Binding the minor curlin subunit of Castellaniella

A tyrosine, one residue from the end of the chain, marks the site in play on a minor curlin subunit from Castellaniella (the sequence may be just one domain). The structures here are computed, and each effect on binding is a judgement from a model's scoring of the interface, not a measurement.

Target: MMNATFLFRTRPPVGRACLRLGLAALLGAIPLAGHGASPDLSMPGELPPQELTHLGVQAHIAQRGAMNTGEITQKGADSAASILQDGLHNRADTSQSGVGNTAVIQQAGVNNEAQIIQAGMGIWGEIHQTGLSNRGRLEQYASNSYANLNQVGSFNQLSVTLTTPGPLAPITQIGSGLKLSVYR

Starting 64-residue minibinder: MKKKVKIEVVEEGDETYLVFTVIDEDGEEHLIEIAIYDEDELEEYYDNLEKNADNPGTLTLYLK

In the starting model, the binder's third strand pairs with the target's backbone from P170 to I174, and its fourth strand pairs from K179 to that tyrosine, Y183. Every change below is made in the binder.

1. Problem: What does Y17F, in the second strand, do to the starting design? Solution: Predicted binding is essentially unchanged. The pose moves, but neither ring touches the target steadily, so the lost hydroxyl has no evident partner to miss. The starting design stays.

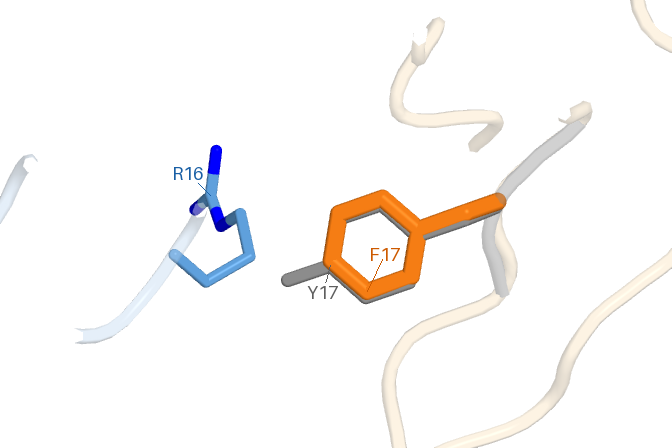
Y17F near target R16, with the old binder laid onto the new pose; in close-ups the old side chain is gray, the new one orange and target residues blue. The close-ups each come from a single predicted structure, whose polar contacts are dashed; the discussion ignores those that don't recur across predictions.

2. Problem: How does Y17F fare alongside A35E in the third strand and L61F in the fourth? Solution: The variant scores below the start and has no reliable pose. Binder A35 originally lies against target P170, and binder L61 against target L180 and V182. Larger side chains might crowd either spot, but their effects cannot be separated.

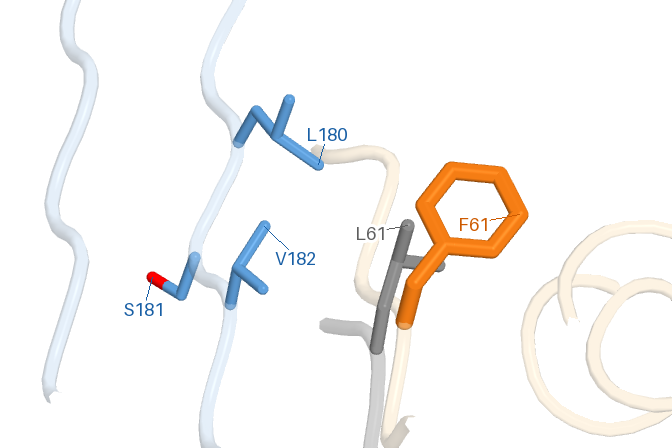
L61F by target L180, S181 and V182, with the variant laid onto the earlier pose.

3. Problem: What about A35E and L61F without Y17F? Solution: Predicted binding is again reduced, and the binder's placement is again uncertain. The loss therefore does not need Y17F, though either remaining change could be responsible. Neither is kept.

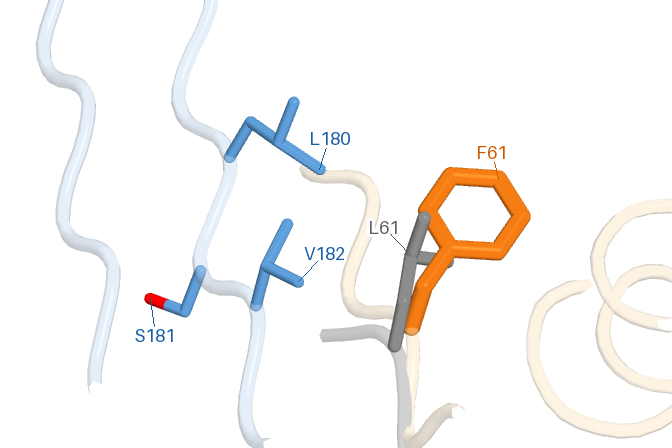
L61F with target L180, S181 and V182, the variant superposed on the earlier pose.

4. Problem: What follows from T58D, in the fourth strand? Solution: Predicted binding is improved. Threonine only rests against target K179, whereas aspartate also forms a salt bridge with it, a plausible source of the gain. As the pose shifts, binder T60 also meets target S181. This becomes the best design so far.

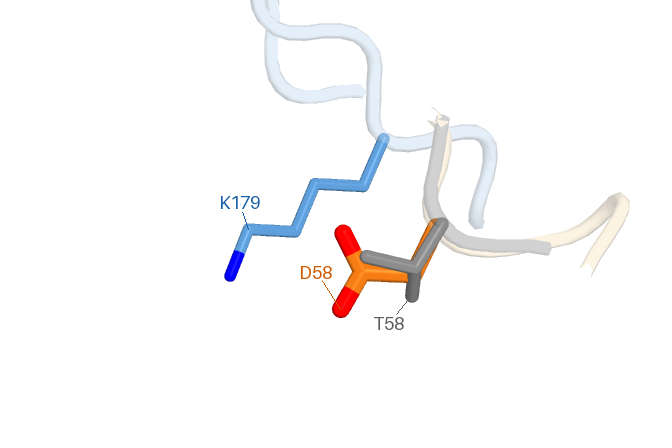
T58D and target K179, with the old binder laid onto the new pose.

5. Problem: How does K2L, in the binder's opening loop, compare? Solution: It brings a large predicted loss. Lysine only grazes target N3, and leucine has no steady partner. The pose shifts and binder E12 gains a salt bridge to target R20, so the contacts do not explain the drop. K2 stays.

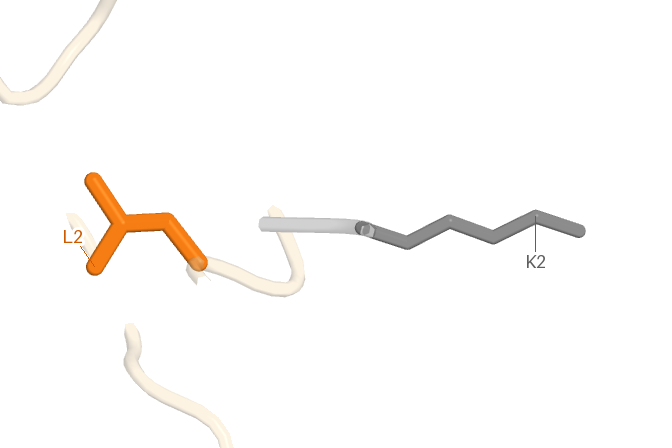
K2L, with the old binder laid onto the new pose and no target residue near enough to draw.

6. Problem: What happens when Y17F is paired with E33I, in the third strand? Solution: The pair is superior by the score. In the best design so far, binder Y17 lies against target R20 and hydrogen-bonds to it; F17 instead meets target A24 and L27. Binder I33 keeps the backbone bond to target T172 and adds contact with L23 and L27, while binder Y37 reaches target P167 and A169 in the shifted pose. Nonpolar side chains seem to suit this leucine-rich patch, though neither change is isolated on this design. Both carry forward.

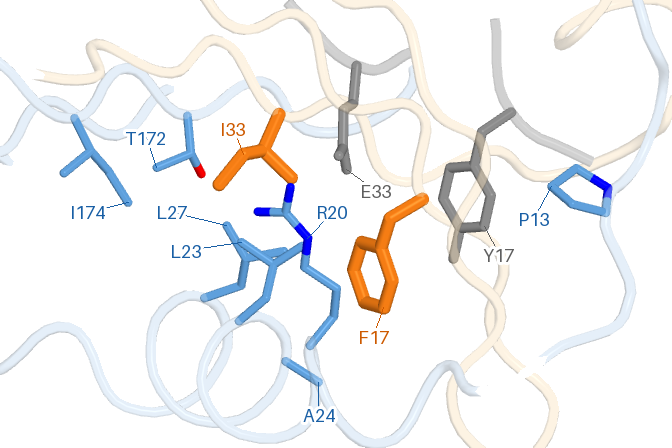
E33I and Y17F among target R20, L23, A24, L27, T172 and I174.

7. Problem: What is the effect of L59Q, in the fourth strand? Solution: Predicted binding is reduced. Glutamine preserves the backbone bonds to target K179 and S181, but the leucine's contact with target L180 disappears as the pose moves. A polar amide is probably a poor partner for that nonpolar side chain. L59 stays.

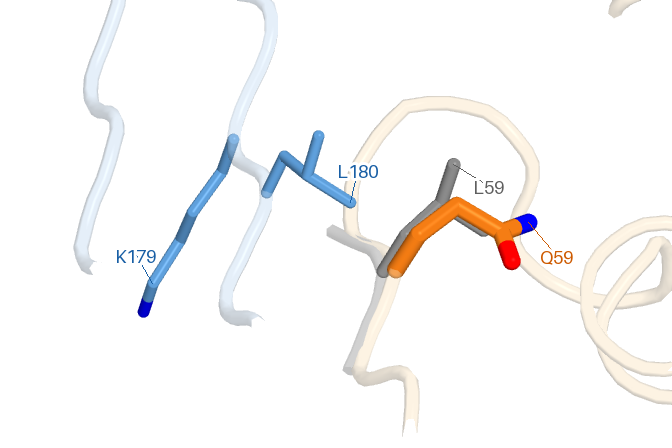
L59Q beside target K179 and L180.

8. Problem: How do the loop changes Y37M and D54Y fare together with L59N? Solution: The variant scores far below the best design so far, with no dependable pose. Beforehand, binder Y37 covers target P167, A169 and P170, binder L59 touches target L180, and binder D54 has no steady contact. Another amide at position 59 may well hurt, but it cannot be singled out. All are discarded.

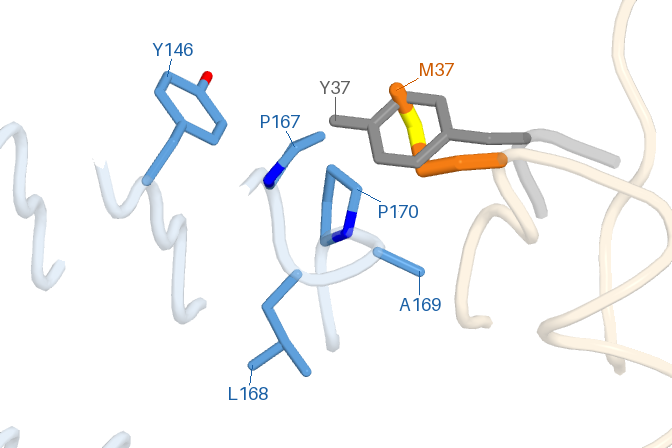
Y37M by target Y146 and P167 to P170, with the variant laid onto the earlier pose.

9. Problem: What comes of combining G57F, in the loop before the fourth strand, with L61F? Solution: The result is a predicted loss. Binder F57 adds contact with target L178, and F61 retains the leucine's partners. In the shifted pose, binder V22 and I32 reach target L178 and binder I34 reaches target I171, but binder I32 and L59 both leave target L180. The larger ring at 61 may disturb that cluster, although it is not tested alone. Neither change is kept.

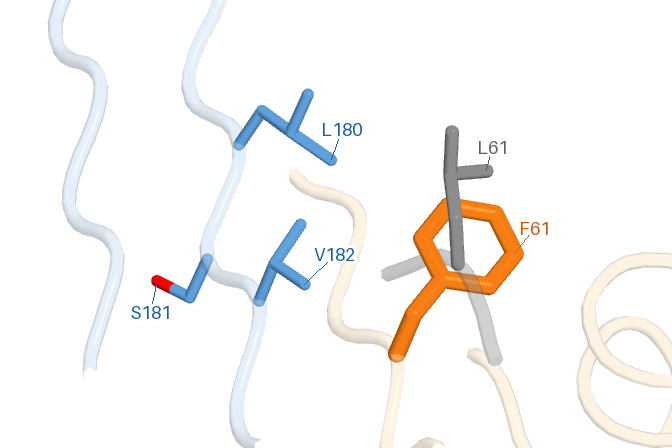
L61F against target L180, S181 and V182.

10. Problem: Where do F17A, Y37R and K64M, at the chain's end, leave the design? Solution: Predicted binding is about the same. Binder A17 gives up target A24 and L27 and only brushes L23. Binder R37 loses target A169 and P170 but hydrogen-bonds to the backbone of P167, and position 64 skims target R184 either way. The pose shifts, and binder G57 loses its backbone bond to target K179. Gains and losses may cancel, or these contacts may matter little. Nothing carries forward.

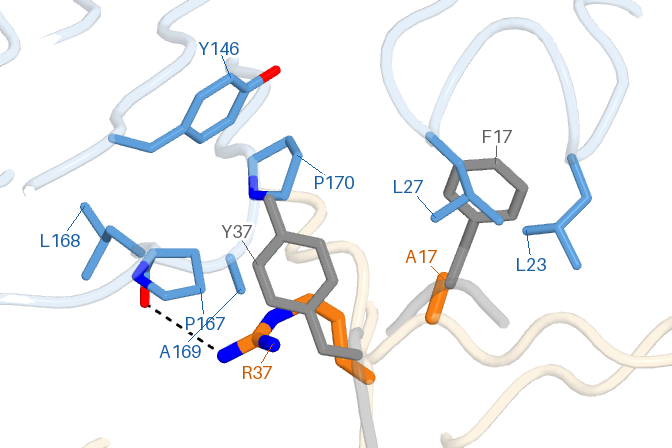
Y37R and F17A with target L23, L27, Y146 and P167 to P170.

11. Problem: How does V10I, in the first strand, perform with L59P? Solution: The pair is inferior by the score. Binder I10 gains contact with target L23, and P59 still touches target L180. Proline lacks a backbone NH, however, and binder positions 57 and 59 both lose their backbone bonds to target K179 in the shifted pose. Frayed strand pairing is the likely cost, and both changes are dropped.

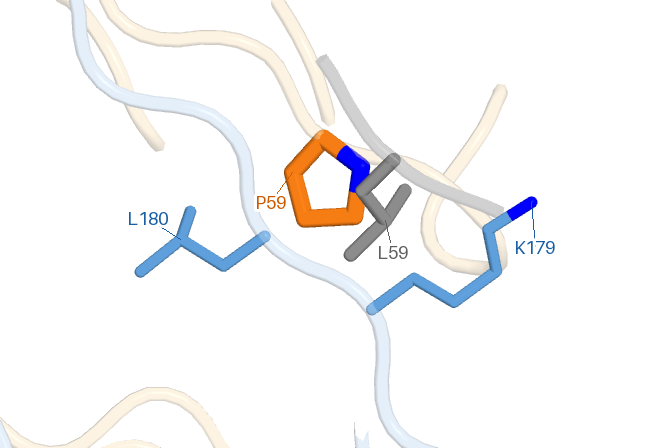
L59P beside target K179 and L180.

12. Problem: What do Y45F and Y46K, in the binder's helix, do together with G57F? Solution: They give a predicted gain. Binder F45 settles against target L168 and I171, which the tyrosine hardly reaches, and binder F57 covers target L178 while keeping the backbone bond to K179. Binder K46 loses the tyrosine's contact with target F6. With the pose shift, binder E41 packs against target A169 and binder Y37 leaves target P167. Added nonpolar packing may explain the gain, but no single change can claim it. All three enter the best design so far.

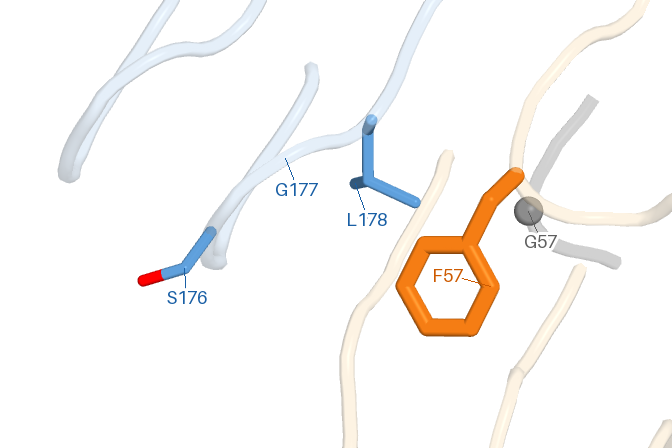
G57F next to target S176, G177 and L178.

13. Problem: What does A35E do by itself? Solution: Predicted binding is effectively unchanged. Like alanine, glutamate lies against target P170 and bonds to its backbone. This tolerance points toward L61F as the trouble in variants 2 and 3, though the surrounding design now differs. A35 stays.

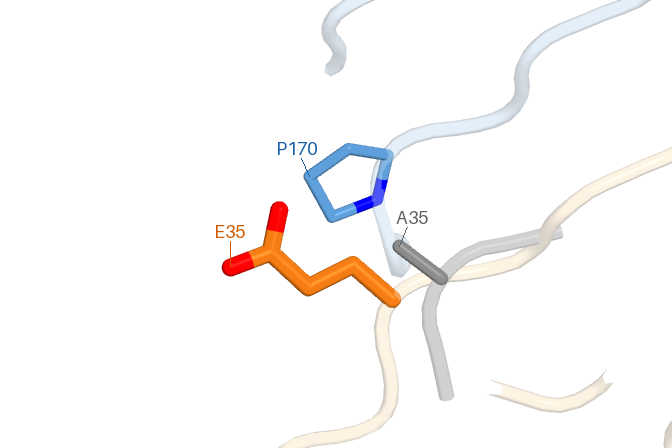
A35E at target P170.

14. Problem: How does H30L, in the third strand, compare? Solution: It scores below the best design so far. Leucine still touches target G175 and L178, but loses the histidine's contact with target S176, including a hydrogen bond to its backbone. This turn appears to want a side chain that can both pack and hydrogen-bond. H30 stays.

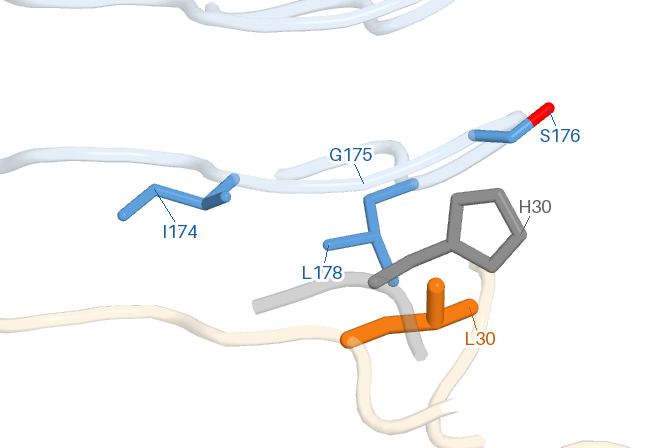
H30L among target I174, G175, S176 and L178.

15. Problem: What results from L63E, at the end of the fourth strand? Solution: Predicted binding is sharply reduced. Leucine lies against target V182 and R184 and pairs with the backbone of Y183, whereas glutamate merely grazes Y183. Binder Y62 moves from target Y183 to V182 and R184, and binder E41 gains a salt bridge to R184. The strand's end seems to slip without its nonpolar anchor, so L63 stays.

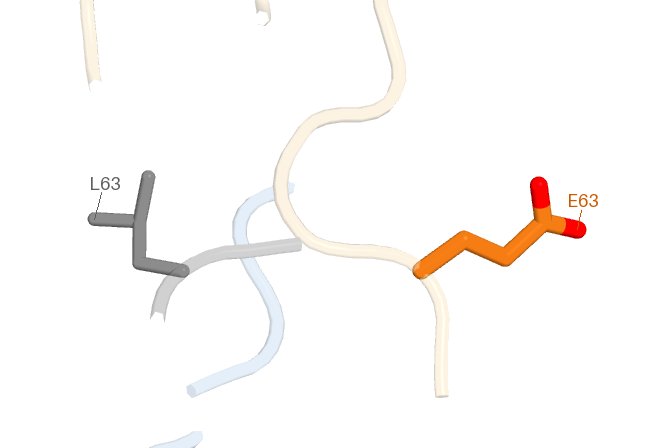
L63E, with the old binder laid onto the new pose and no target residue close enough to show.

16. Problem: What does T60S, midway along the fourth strand, do? Solution: The predicted loss is large, and no reliable pose emerges. Threonine rests against target S181 and Y183. Serine lacks its methyl group and is less inclined to form a strand, so both packing and strand shape may suffer. T60 stays.

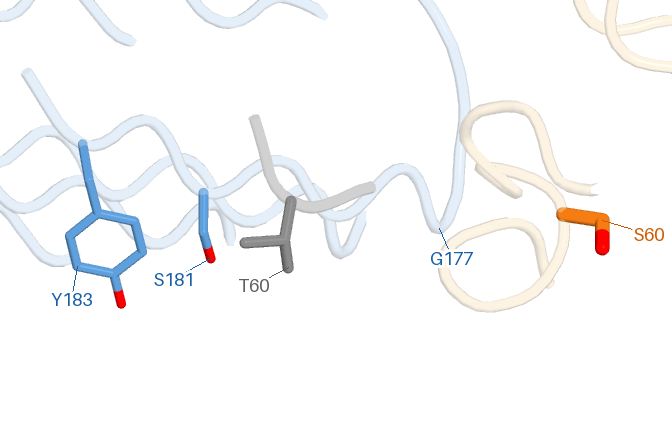
T60S near target G177, S181 and Y183, with the variant laid onto the earlier pose.

17. Problem: How do E11L, in the first strand, and L61R fare together? Solution: The pair is far inferior by the score, with no trustworthy placement. Beforehand, binder E11 has no steady contact, while binder L61 sits against target L180 and V182. A charge forced into that nonpolar spot is the likelier cause, though it is not isolated. Both changes are dropped.

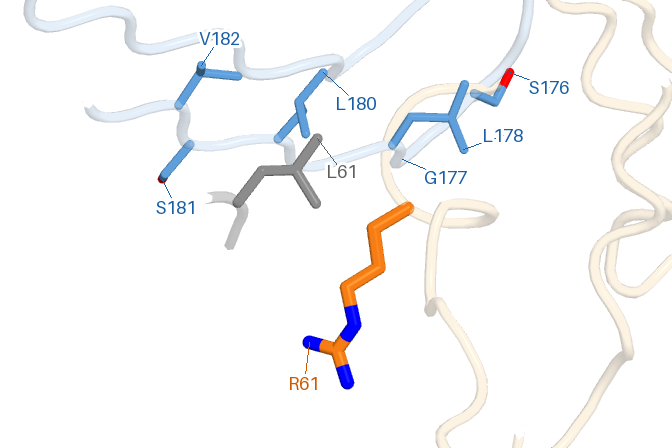
L61R near target L178, L180, S181 and V182, with the variant laid onto the earlier pose.

The best design overall is variant 12, which carries Y17F, E33I, Y45F, Y46K, G57F and T58D. It scores far above the start, and its interface is predicted with confidence.

Final design: MKKKVKIEVVEEGDETFLVFTVIDEDGEEHLIIIAIYDEDELEEFKDNLEKNADNPFDLTLYLK

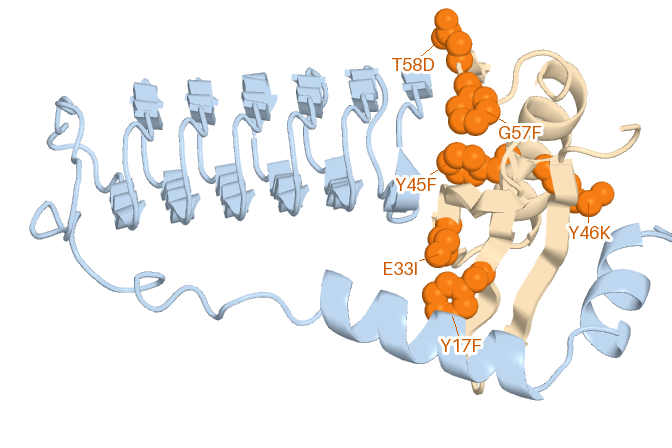
The whole final complex, with the target pale blue, the binder pale orange and side chains that differ from the start as orange spheres.

The predictions favor a binder that pairs backbone to backbone with target P170 to I174 and K179 to Y183. Leucines at binder positions 59, 61 and 63 suit target L180 and V182, threonine at 60 suits target S181 and Y183, and histidine at 30 suits the turn at target S176. Aspartate at binder 58 is favored beside target K179, although the final model shows packing there without the salt bridge.

With less certainty, since they arrive in groups, the predictions favor nonpolar side chains at binder 33 near the target's helical L23, at 45 against target L168 and I171, and at 57 against target L178. Binder positions 17 and 35 look more forgiving. The predictions argue against polar or charged replacements for the fourth strand's leucines, proline at 59, serine at 60, leucine at 30, probably a bulky ring at 61 and, for no evident reason, leucine at 2.